# Binding the edge of a WxcM-like protein

How does a small protein hold on to a short strand and the loops around it? Backbone groups there need hydrogen-bond partners, greasy side chains need cover, and charged neighbours resist leaving water. This is the problem posed by our target, a WxcM-like protein from Bacteroides, possibly a single domain of it.

Target sequence: MIENDVVIGNNVTVKCGVQIWDGIELEDGVMVGANTTFTNDMYPRSKNREWKLLKTKVCKGASIGAGTTILPGLVIGENAMIGAGSVVTKSVPAGEIWVGNPAKFLRKIDEQ

Starting 75-residue minibinder: MNVTVEVIVRARSEDEVRRKGKRKARSFFIRLRPTDIDDEVTDIQPLSDPDDDGESTYLVTVELTRNPGRRSHHQ

Computed backbone of the complex, before any changes:
Amino acid sequence: MIENDVVIGNNVTVKCGVQIWDGIELEDGVMVGANTTFTNDMYPRSKNREWKLLKTKVCKGASIGAGTTILPGLVIGENAMIGAGSVVTKSVPAGEIWVGNPAKFLRKIDEQ
Amino acid sequence: MNVTVEVIVRARSEDEVRRKGKRKARSFFIRLRPTDIDDEVTDIQPLSDPDDDGESTYLVTVELTRNPGRRSHHQ
């Protein structure tokens, strides 16, 4: 029997239809939009004796738009914003807005 | 840990809304230990009139909070 702790900060909001797997860290002030999918490694964990999960970190103040898919092992930077319906295949730098499938830089957040 | 979860449930009474809301909110988190997490319904918003069975649809806001310093006597 494996007991797993989810690392979640304060003032975090998770909308409908989201599942938070082991290895996902949500820092303070993060918003996760409805039906966002945090994908796991496709290799089943029961066949991996090392129990290594690719860690995903959503940094302080980041917002993930509804219907977004986030590939494993990525860092969503502080105050970054991910547009709805995006497929995030690379880590997103702090303070940037990324959109699309695959998600790409759109612009910086101008108002700090 | 302090996280706010929004869920949609169908229920016939406020007691049922609260119970279903809490259960569904916890289900968002894989392998969450129930004894370490307090849950509290902080808002209930009806989305429909009752149907023929007396059930309505509700948007329920549930706050989940981890209890720091919980002792380890639980198995």
């Amino acid at each position: 029997m494996i007991e797993n702790d989810v690392v979640i900060g304060n003032n975090v909001t998770v909308k409908c239809g989201v599942q938070i797997w082991d290895g996902i860290e949500l820092e303070d002030g993060v918003m996760v939009g409805a039906n966002t999918t945090f994908t796991n490694d496709m290799y089943p964990r029961s066949k991996n004796r090392e129990w290594k999960l690719l860690k995903t970190k959503v940094c302080k103040g980041a917002s993930i738009g509804a219907g977004t898919t986030i590939l494993p092992g990525l860092v969503i930077g502080e105050n970054a914003m991910i547009g709805a319906g995006s497929v995030v295949t690379k880590s997103v730098p702090a303070g940037e807005i990324w959109v699309g499938n695959p998600a790409k830089f759109l612009r910086k957040i101008d108002e700090q | 840990m302090n996280v706010t979860v929004e869920v949609i449930v169908r229920a016939r009474s406020e007691d049922e809304v609260r119970r279903k809301g809490k259960r569904k909110a916890r289900s968002f988190f894989i392998r969450l230990r129930p004894t370490d997490i307090d849950d509290e319904v902080t808002d209930i918003q009806p989305l429909s009139d009752p149907d023929d069975d007396g059930e309505s649809t509700y948007l329920v806001t549930v706050e989940l909070t981890r209890n720091p310093g919980r002792r380890s006597h639980h198995q």

Nothing here is measured: all structures and binding effects are computational predictions.

At the start, the binder's first strand pairs with the target's Val12–Val14 strand, while the end of its first helix and the following loop lie against target Val18, Ile20 and Trp21. Each candidate mutates the running best.

## Asn2 to Arg, Asp15 to Ala, Phe28 to Tyr

Only improvements earn a place, so does Asn2 to Arg with Asp15 to Ala and Phe28 to Tyr qualify? It does; predicted binding rises sharply, and this becomes the running best.

Arg2 keeps the first strand's pairing and adds hydrogen bonds to target Asn10 and Asn11. On the helix, Tyr28 still covers target Val14, Cys16 and Val18, giving up Lys15 but hydrogen-bonding to Gly17's backbone. Helix position 15 has no steady contact either way. The new bonds may help, but no mutation is isolated.

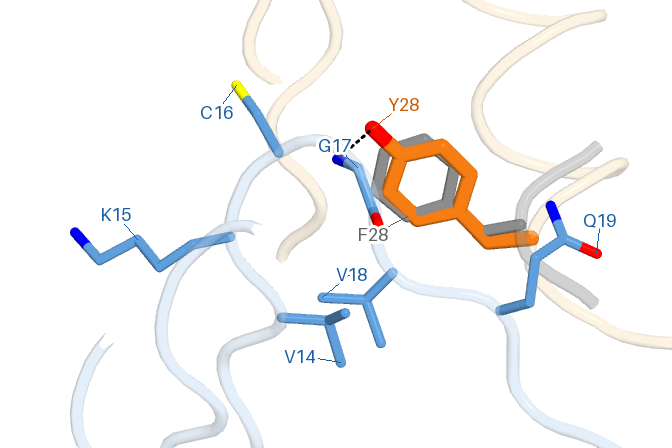
Binder Phe28 (gray) to Tyr (orange), with target Val14 through Gln19 in blue. Dashes in these pictures mark polar contacts in a single prediction; the description keeps to bonds found in a majority of the models.

## Phe29 to Tyr, Arg33 to Trp

Does Phe29 to Tyr with Arg33 to Trp hurt or help? It is predicted to hurt badly, leaving no reliable bound structure.

In the binder's loop, Phe29 rests on target Ile8 and Ile20, and Arg33 forms a salt bridge with target Glu3. A hydroxyl among greasy side chains could be costly, as could the lost charge.

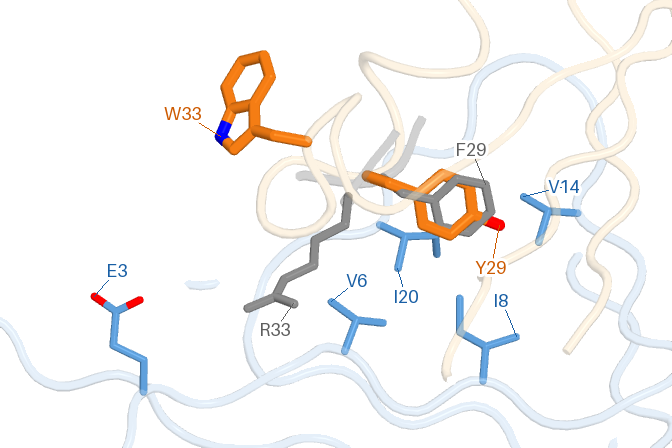
Phe29 to Tyr and Arg33 to Trp, with target Glu3, Ile8 and Ile20.

## Thr4 to Ser, Glu6 to Lys, Arg33 to Met

Keep, cut or indifferent: Thr4 to Ser, Glu6 to Lys and Arg33 to Met? Cut; modelled binding is far worse, with the binder's placement uncertain.

Thr4 and Glu6 belong to the binder's pairing strand, and serine favors strands less than threonine. Lys6 would put like charge beside target Lys15, Glu6's salt-bridge partner, while Met33 cannot bridge to target Glu3. Any of these could contribute.

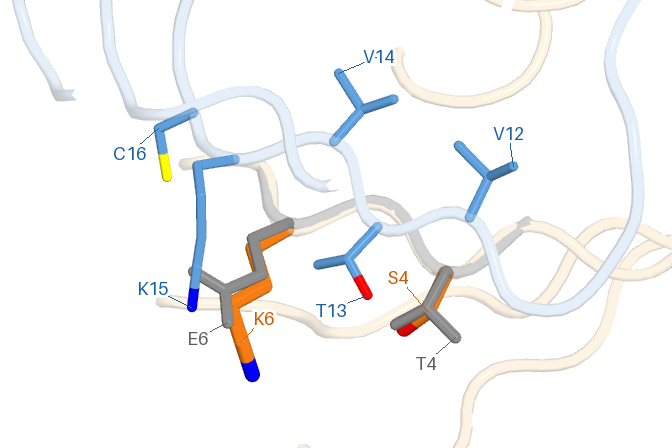
Glu6 to Lys and Thr4 to Ser, overlaid on the earlier pose, with target Val12 through Cys16.

## Glu6 to Phe, Leu59 to Ile

Would swapping in Glu6 to Phe with Leu59 to Ile improve our binder? No, it is a large predicted setback, without a dependable pose.

An aromatic ring cannot replace Glu6's charge pairing with target Lys15. Leu59, on the binder's third strand, only grazes target Cys16, though its mutation might disturb the fold.

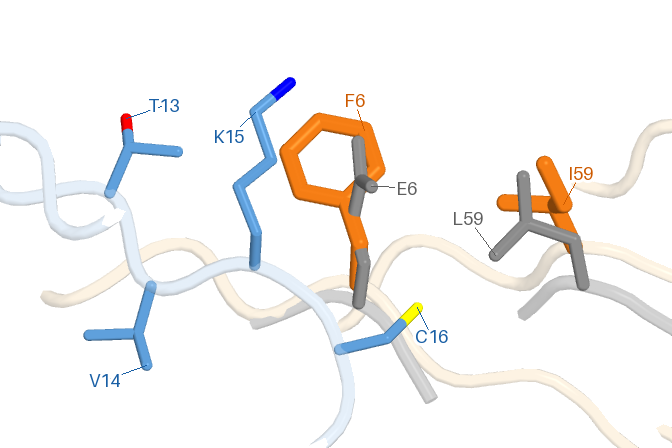
Glu6 to Phe and Leu59 to Ile, with target Thr13 through Cys16.

## Ile30 to Pro

Does Ile30 to Pro qualify as an improvement? It doesn't; predicted binding goes down.

This binder loop residue still leans on target Trp21 but loses its backbone hydrogen bond to Ile20. Proline has no amide hydrogen to donate, which may explain the cost in this setting.

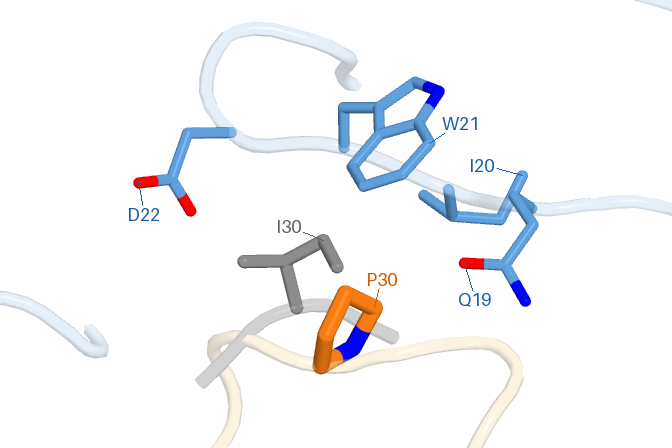
Ile30 to Pro, with target Gln19 through Asp22.

## Arg31 to Ala

Is Arg31 to Ala a help or a hindrance? A help, by prediction, and it is carried forward.

Arg31 in the binder's loop touches target Asn4, whereas Ala31 sits against Asp22. Perhaps the small side chain lets the loop settle more comfortably.

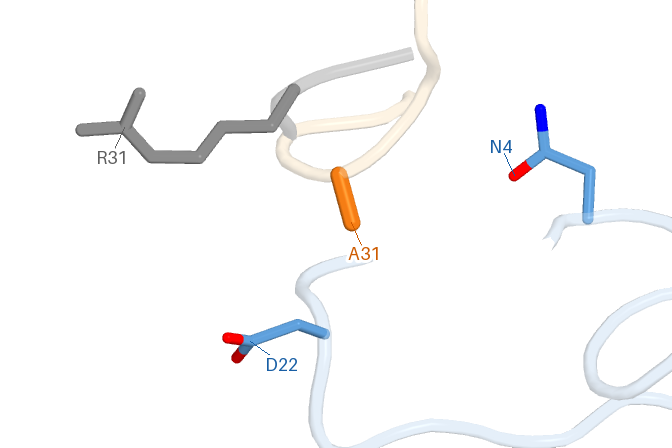
Arg31 to Ala, with target Asn4 and Asp22.

## Tyr28 to Lys

What is the call on Tyr28 to Lys? Cut; computed binding worsens.

Lys28 keeps the helix's backbone bond to target Ile20 and gains one to Gln19. It loses the packing on Val14, Cys16 and Val18 and the bond to Gly17, suggesting that this greasy patch needs nonpolar cover.

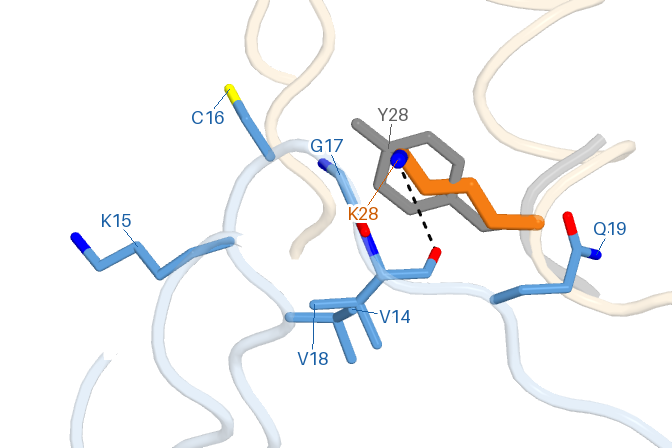
Tyr28 to Lys, with target Val14 through Gln19.

## Arg2 to Tyr, Thr4 to Tyr

Would Arg2 to Tyr with Thr4 to Tyr beat the running best? No, predicted binding falls steeply, and no trustworthy pose emerges.

These binder positions pair with the target backbone between Gly9 and Val14. Their side chains share one face of the strand, where two large rings might crowd the pairing.

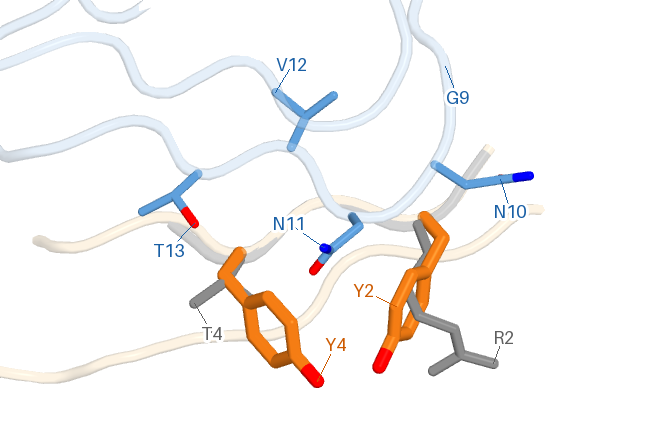
Arg2 to Tyr and Thr4 to Tyr, with target Gly9 through Thr13.

## Arg2 to Trp, Ala31 to Lys, Leu32 to His

Does Arg2 to Trp with Ala31 to Lys and Leu32 to His earn a place? It doesn't; expected binding drops greatly, and the complex is uncertain.

Trp2 brings bulk to the binder strand beside target Asn10 and Asn11. In the loop, Lys31 restores a long cation where alanine meets target Asp22, and His32 replaces a leucine that skims Asn4. Their effects cannot be separated.

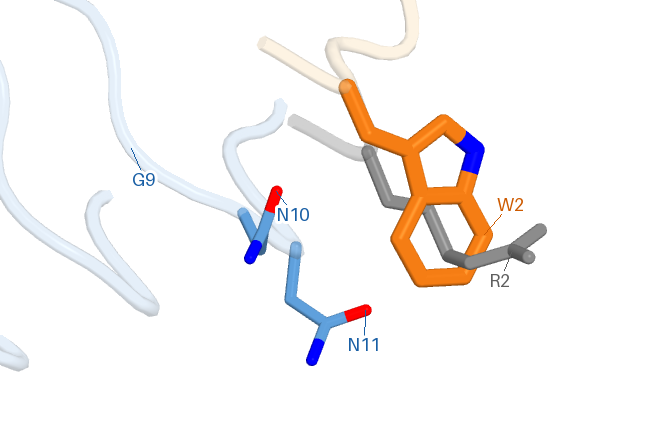
Arg2 to Trp, with target Gly9, Asn10 and Asn11.

## Val3 to Ile, Ile30 to Lys, Leu32 to Phe

Do Val3 to Ile, Ile30 to Lys and Leu32 to Phe hurt or help? The model says they hurt greatly.

On the binder strand, Ile3 reaches target Ile8 as well as Val12, and Thr4 picks up Thr13. In the loop, Lys30 keeps target Ile20 and Trp21 but loses Gln19, and Phe32 makes no lasting contact. Binder Tyr28 also leaves Cys16, and Ala31 leaves Asp22. These losses apparently outweigh the gains.

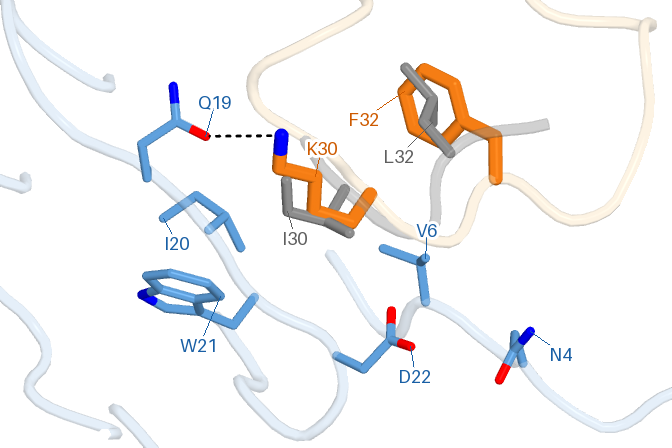
Ile30 to Lys and Leu32 to Phe, with target Asn4, Gln19 and Trp21.

## Ile30 to Arg, Ile37 to Leu

Should we keep or cut Ile30 to Arg with Ile37 to Leu? Cut; predicted binding weakens.

Binder Arg30 stays on target Trp21 and hydrogen-bonds to Gln19, but loses its Gln19 packing and backbone bond to Ile20, possibly a poor trade. Binder Ala31 gains target Val6, while position 37, on the second strand, remains out of steady contact.

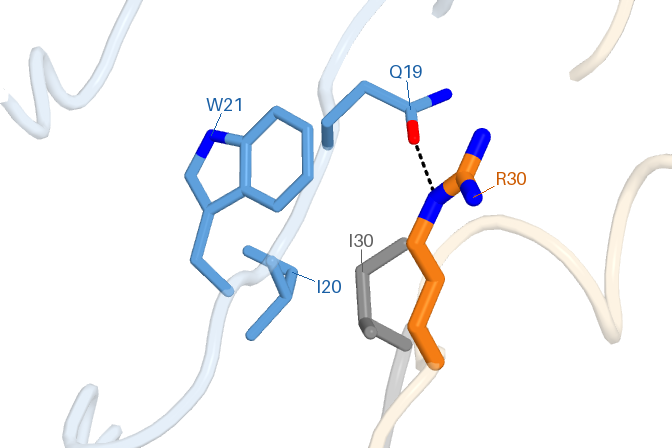
Ile30 to Arg, with target Gln19, Ile20 and Trp21.

## Val5 to Arg

Would Val5 to Arg improve our hit? No, it is a major predicted setback, with no convincing pose.

Val5 only brushes target Val14, but it lies within the binder's pairing strand. A long, charged side chain may not fit beside that nonpolar surface.

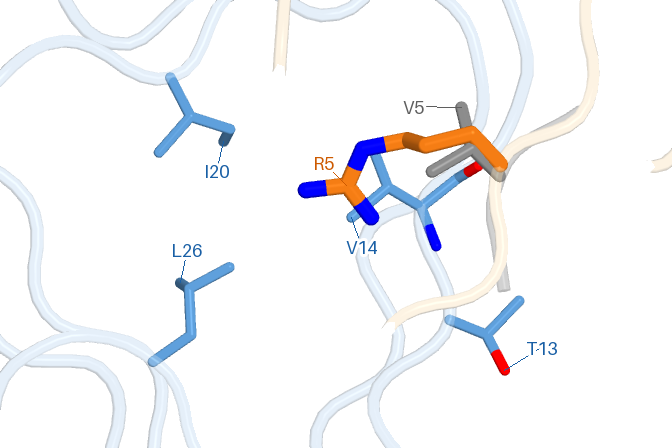
Val5 to Arg, overlaid on the earlier pose, with target Thr13, Val14 and Ile20.

## Glu6 to Val

Does Glu6 to Val clear the bar? It doesn't; modelled binding is much poorer, and the docking is unreliable.

Binder Glu6 pairs with target Val14's backbone and meets Lys15 through both packing and charge. Valine suits strands, so its failure here, alongside the lysine and phenylalanine candidates, suggests that glutamate's reach or charge matters.

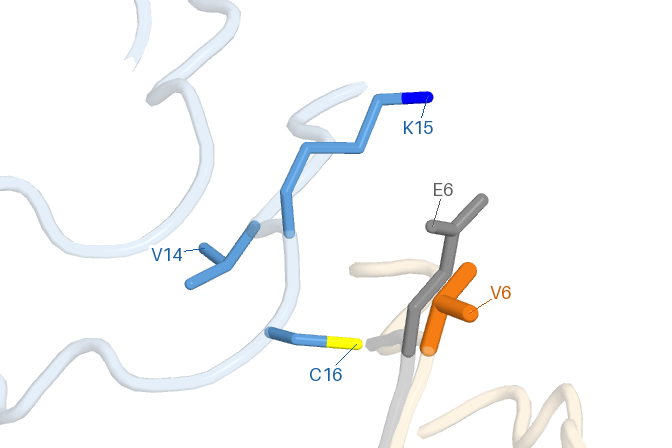
Glu6 to Val, overlaid on the earlier pose, with target Val14, Lys15 and Cys16.

## Arg66 to Lys

Does Arg66 to Lys hurt or help? Neither, by prediction, so the running best stands.

Arg66, on the binder's third strand, by now hardly reaches target Asp5. Lysine keeps the charge and drops a contact that seems dispensable.

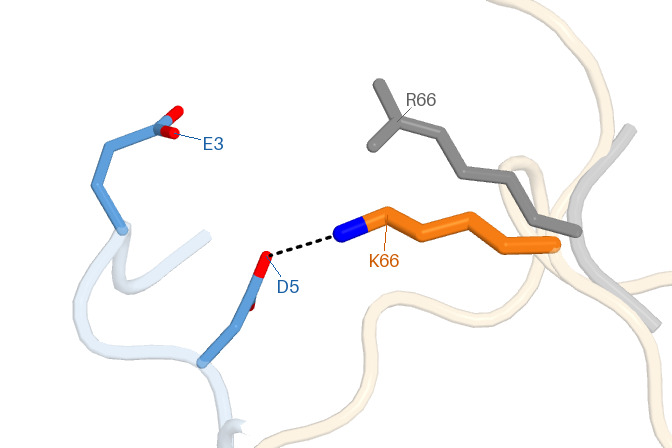
Arg66 to Lys, with target Glu3 and Asp5.

## Ile8 to Lys, Ile30 to Pro

Keep, cut or indifferent: Ile8 to Lys with Ile30 to Pro? Keep; predicted binding improves, and both mutations enter the running best.

On the binder's first strand, Lys8 touches target Cys16 as isoleucine does. Pro30 retains target Gln19 and Trp21 but again forfeits the Ile20 backbone bond. The contacts do not explain the gain. Proline's earlier loss comes with Ile8 and Arg31 in the binder, so context may matter, or Lys8 may compensate.

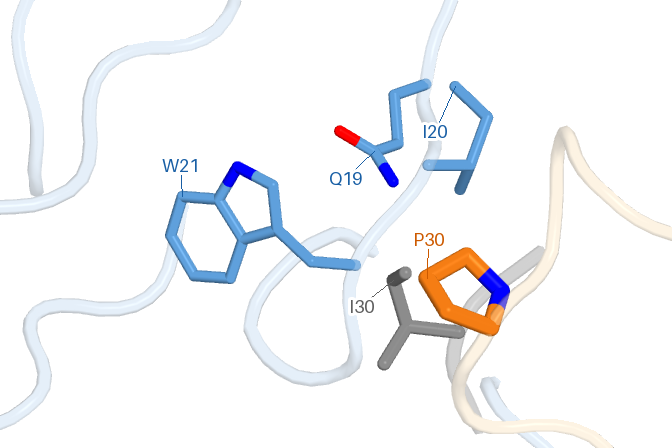
Ile30 to Pro, with target Gln19, Ile20 and Trp21.

## Ser72 to Tyr

Would Ser72 to Tyr be a step up? No, it is predicted to be a lateral move, and we leave it.

Neither side chain engages the target consistently from the binder's tail, so the ring probably has nothing to grip.

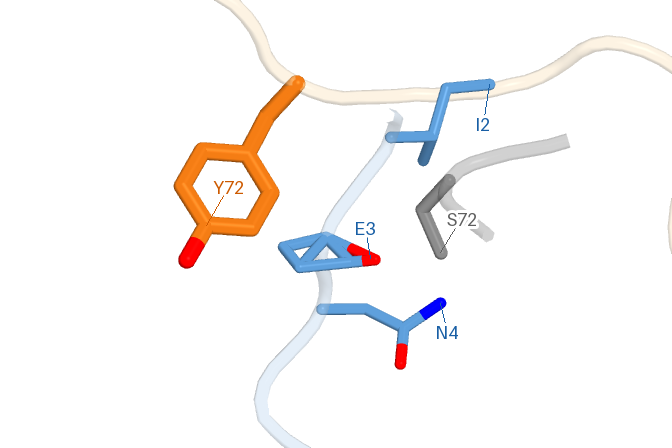
Ser72 to Tyr, the old binder overlaid on the new pose, with target Ile2, Glu3 and Asn4.

## Arg33 to Glu

Does Arg33 to Glu qualify? It doesn't; predicted binding is flat.

Binder Arg33 no longer bridges to target Glu3, and Glu33 finds no steady partner either. Charge at this loop position now appears unimportant.

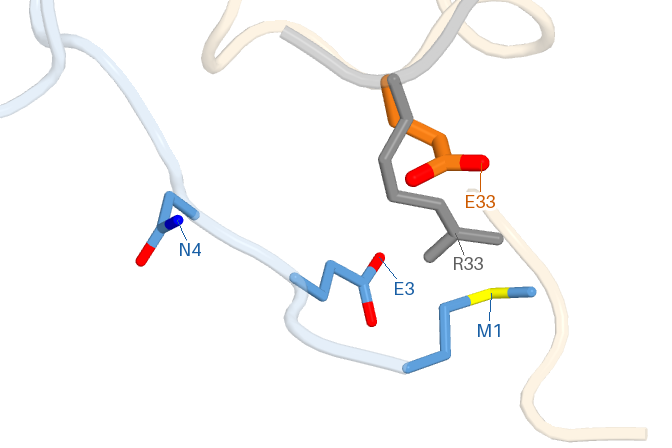
Arg33 to Glu, with target Met1, Glu3 and Asn4.

## Tyr28 to Met, Gln75 to Asn

Does Tyr28 to Met with Gln75 to Asn hurt or help? It helps in the model, giving a new running best.

Met28 keeps target Val14, Val18 and the Ile20 backbone bond, while releasing Cys16 and Gly17. Binder Ser27 gains a backbone bond to target Gln19 and Phe29 reaches Val14, although Glu6 loses its salt bridge to Lys15. Flexible methionine may let its neighbours settle. Position 75, at the binder's tip, has no steady contact, but an indirect effect remains possible.

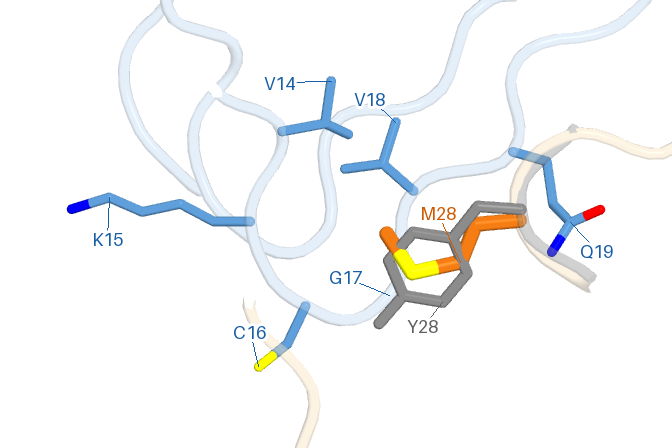
Tyr28 to Met, with target Val14 through Gln19.

## Val5 to Glu, Met28 to Gly

What is the call on Val5 to Glu with Met28 to Gly? Cut; predicted binding worsens greatly.

Gly28 keeps the backbone bond to target Ile20 but uncovers Val14 and Val18, while Glu5 presses an acid against Val14. Either could be costly, and the return of binder Glu6's salt bridge to Lys15 does not make up for them.

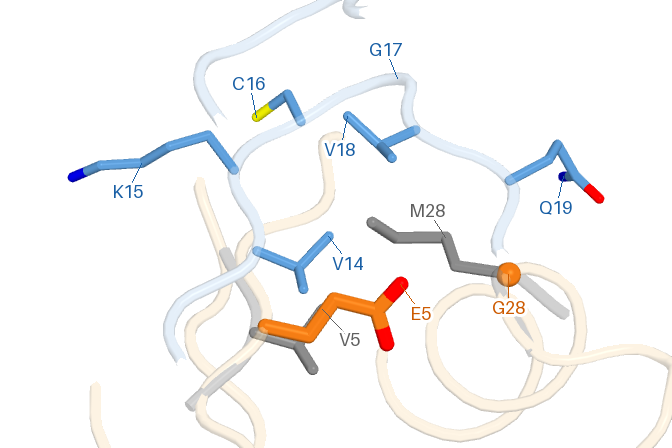
Met28 to Gly and Val5 to Glu, with target Val14 through Gln19.

## What this target wants

The best design overall carries Arg2, Lys8, Ala15, Met28, Pro30, Ala31 and Asn75. It is predicted to bind far better than the start, with a confidently modelled interface.

Final sequence: MRVTVEVKVRARSEAEVRRKGKRKARSMFPALRPTDIDDEVTDIQPLSDPDDDGESTYLVTVELTRNPGRRSHHN

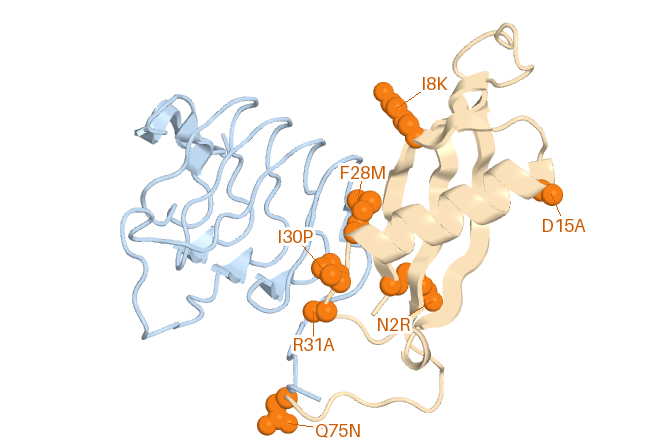
The final complex, target pale blue and binder pale orange, with side chains that differ from the start as orange spheres.

The predictions favor a binder strand whose positions 2, 4 and 6 pair with the target backbone from Gly9 to Cys16. They favor polar Arg2, compact Val3, Thr4 and Val5, and Glu6 beside target Lys15, even without a constant salt bridge.

They also favor nonpolar cover: methionine or an aromatic ring at binder position 28 over target Val14 and Val18, and Phe29 over target Ile8, Val14 and Ile20. The binder's loop does well with small Ala31 against target Asp22 and, in the company of Lys8 and Ala31, with Pro30 against target Trp21.

The changes to avoid, judging partly from combined mutations, are rings at binder positions 2 and 4, charge at 5, replacing Glu6, long cations at 30 or 31, and lysine or glycine at 28. The mutations tried singly at positions 33, 66 and 72 make little predicted difference.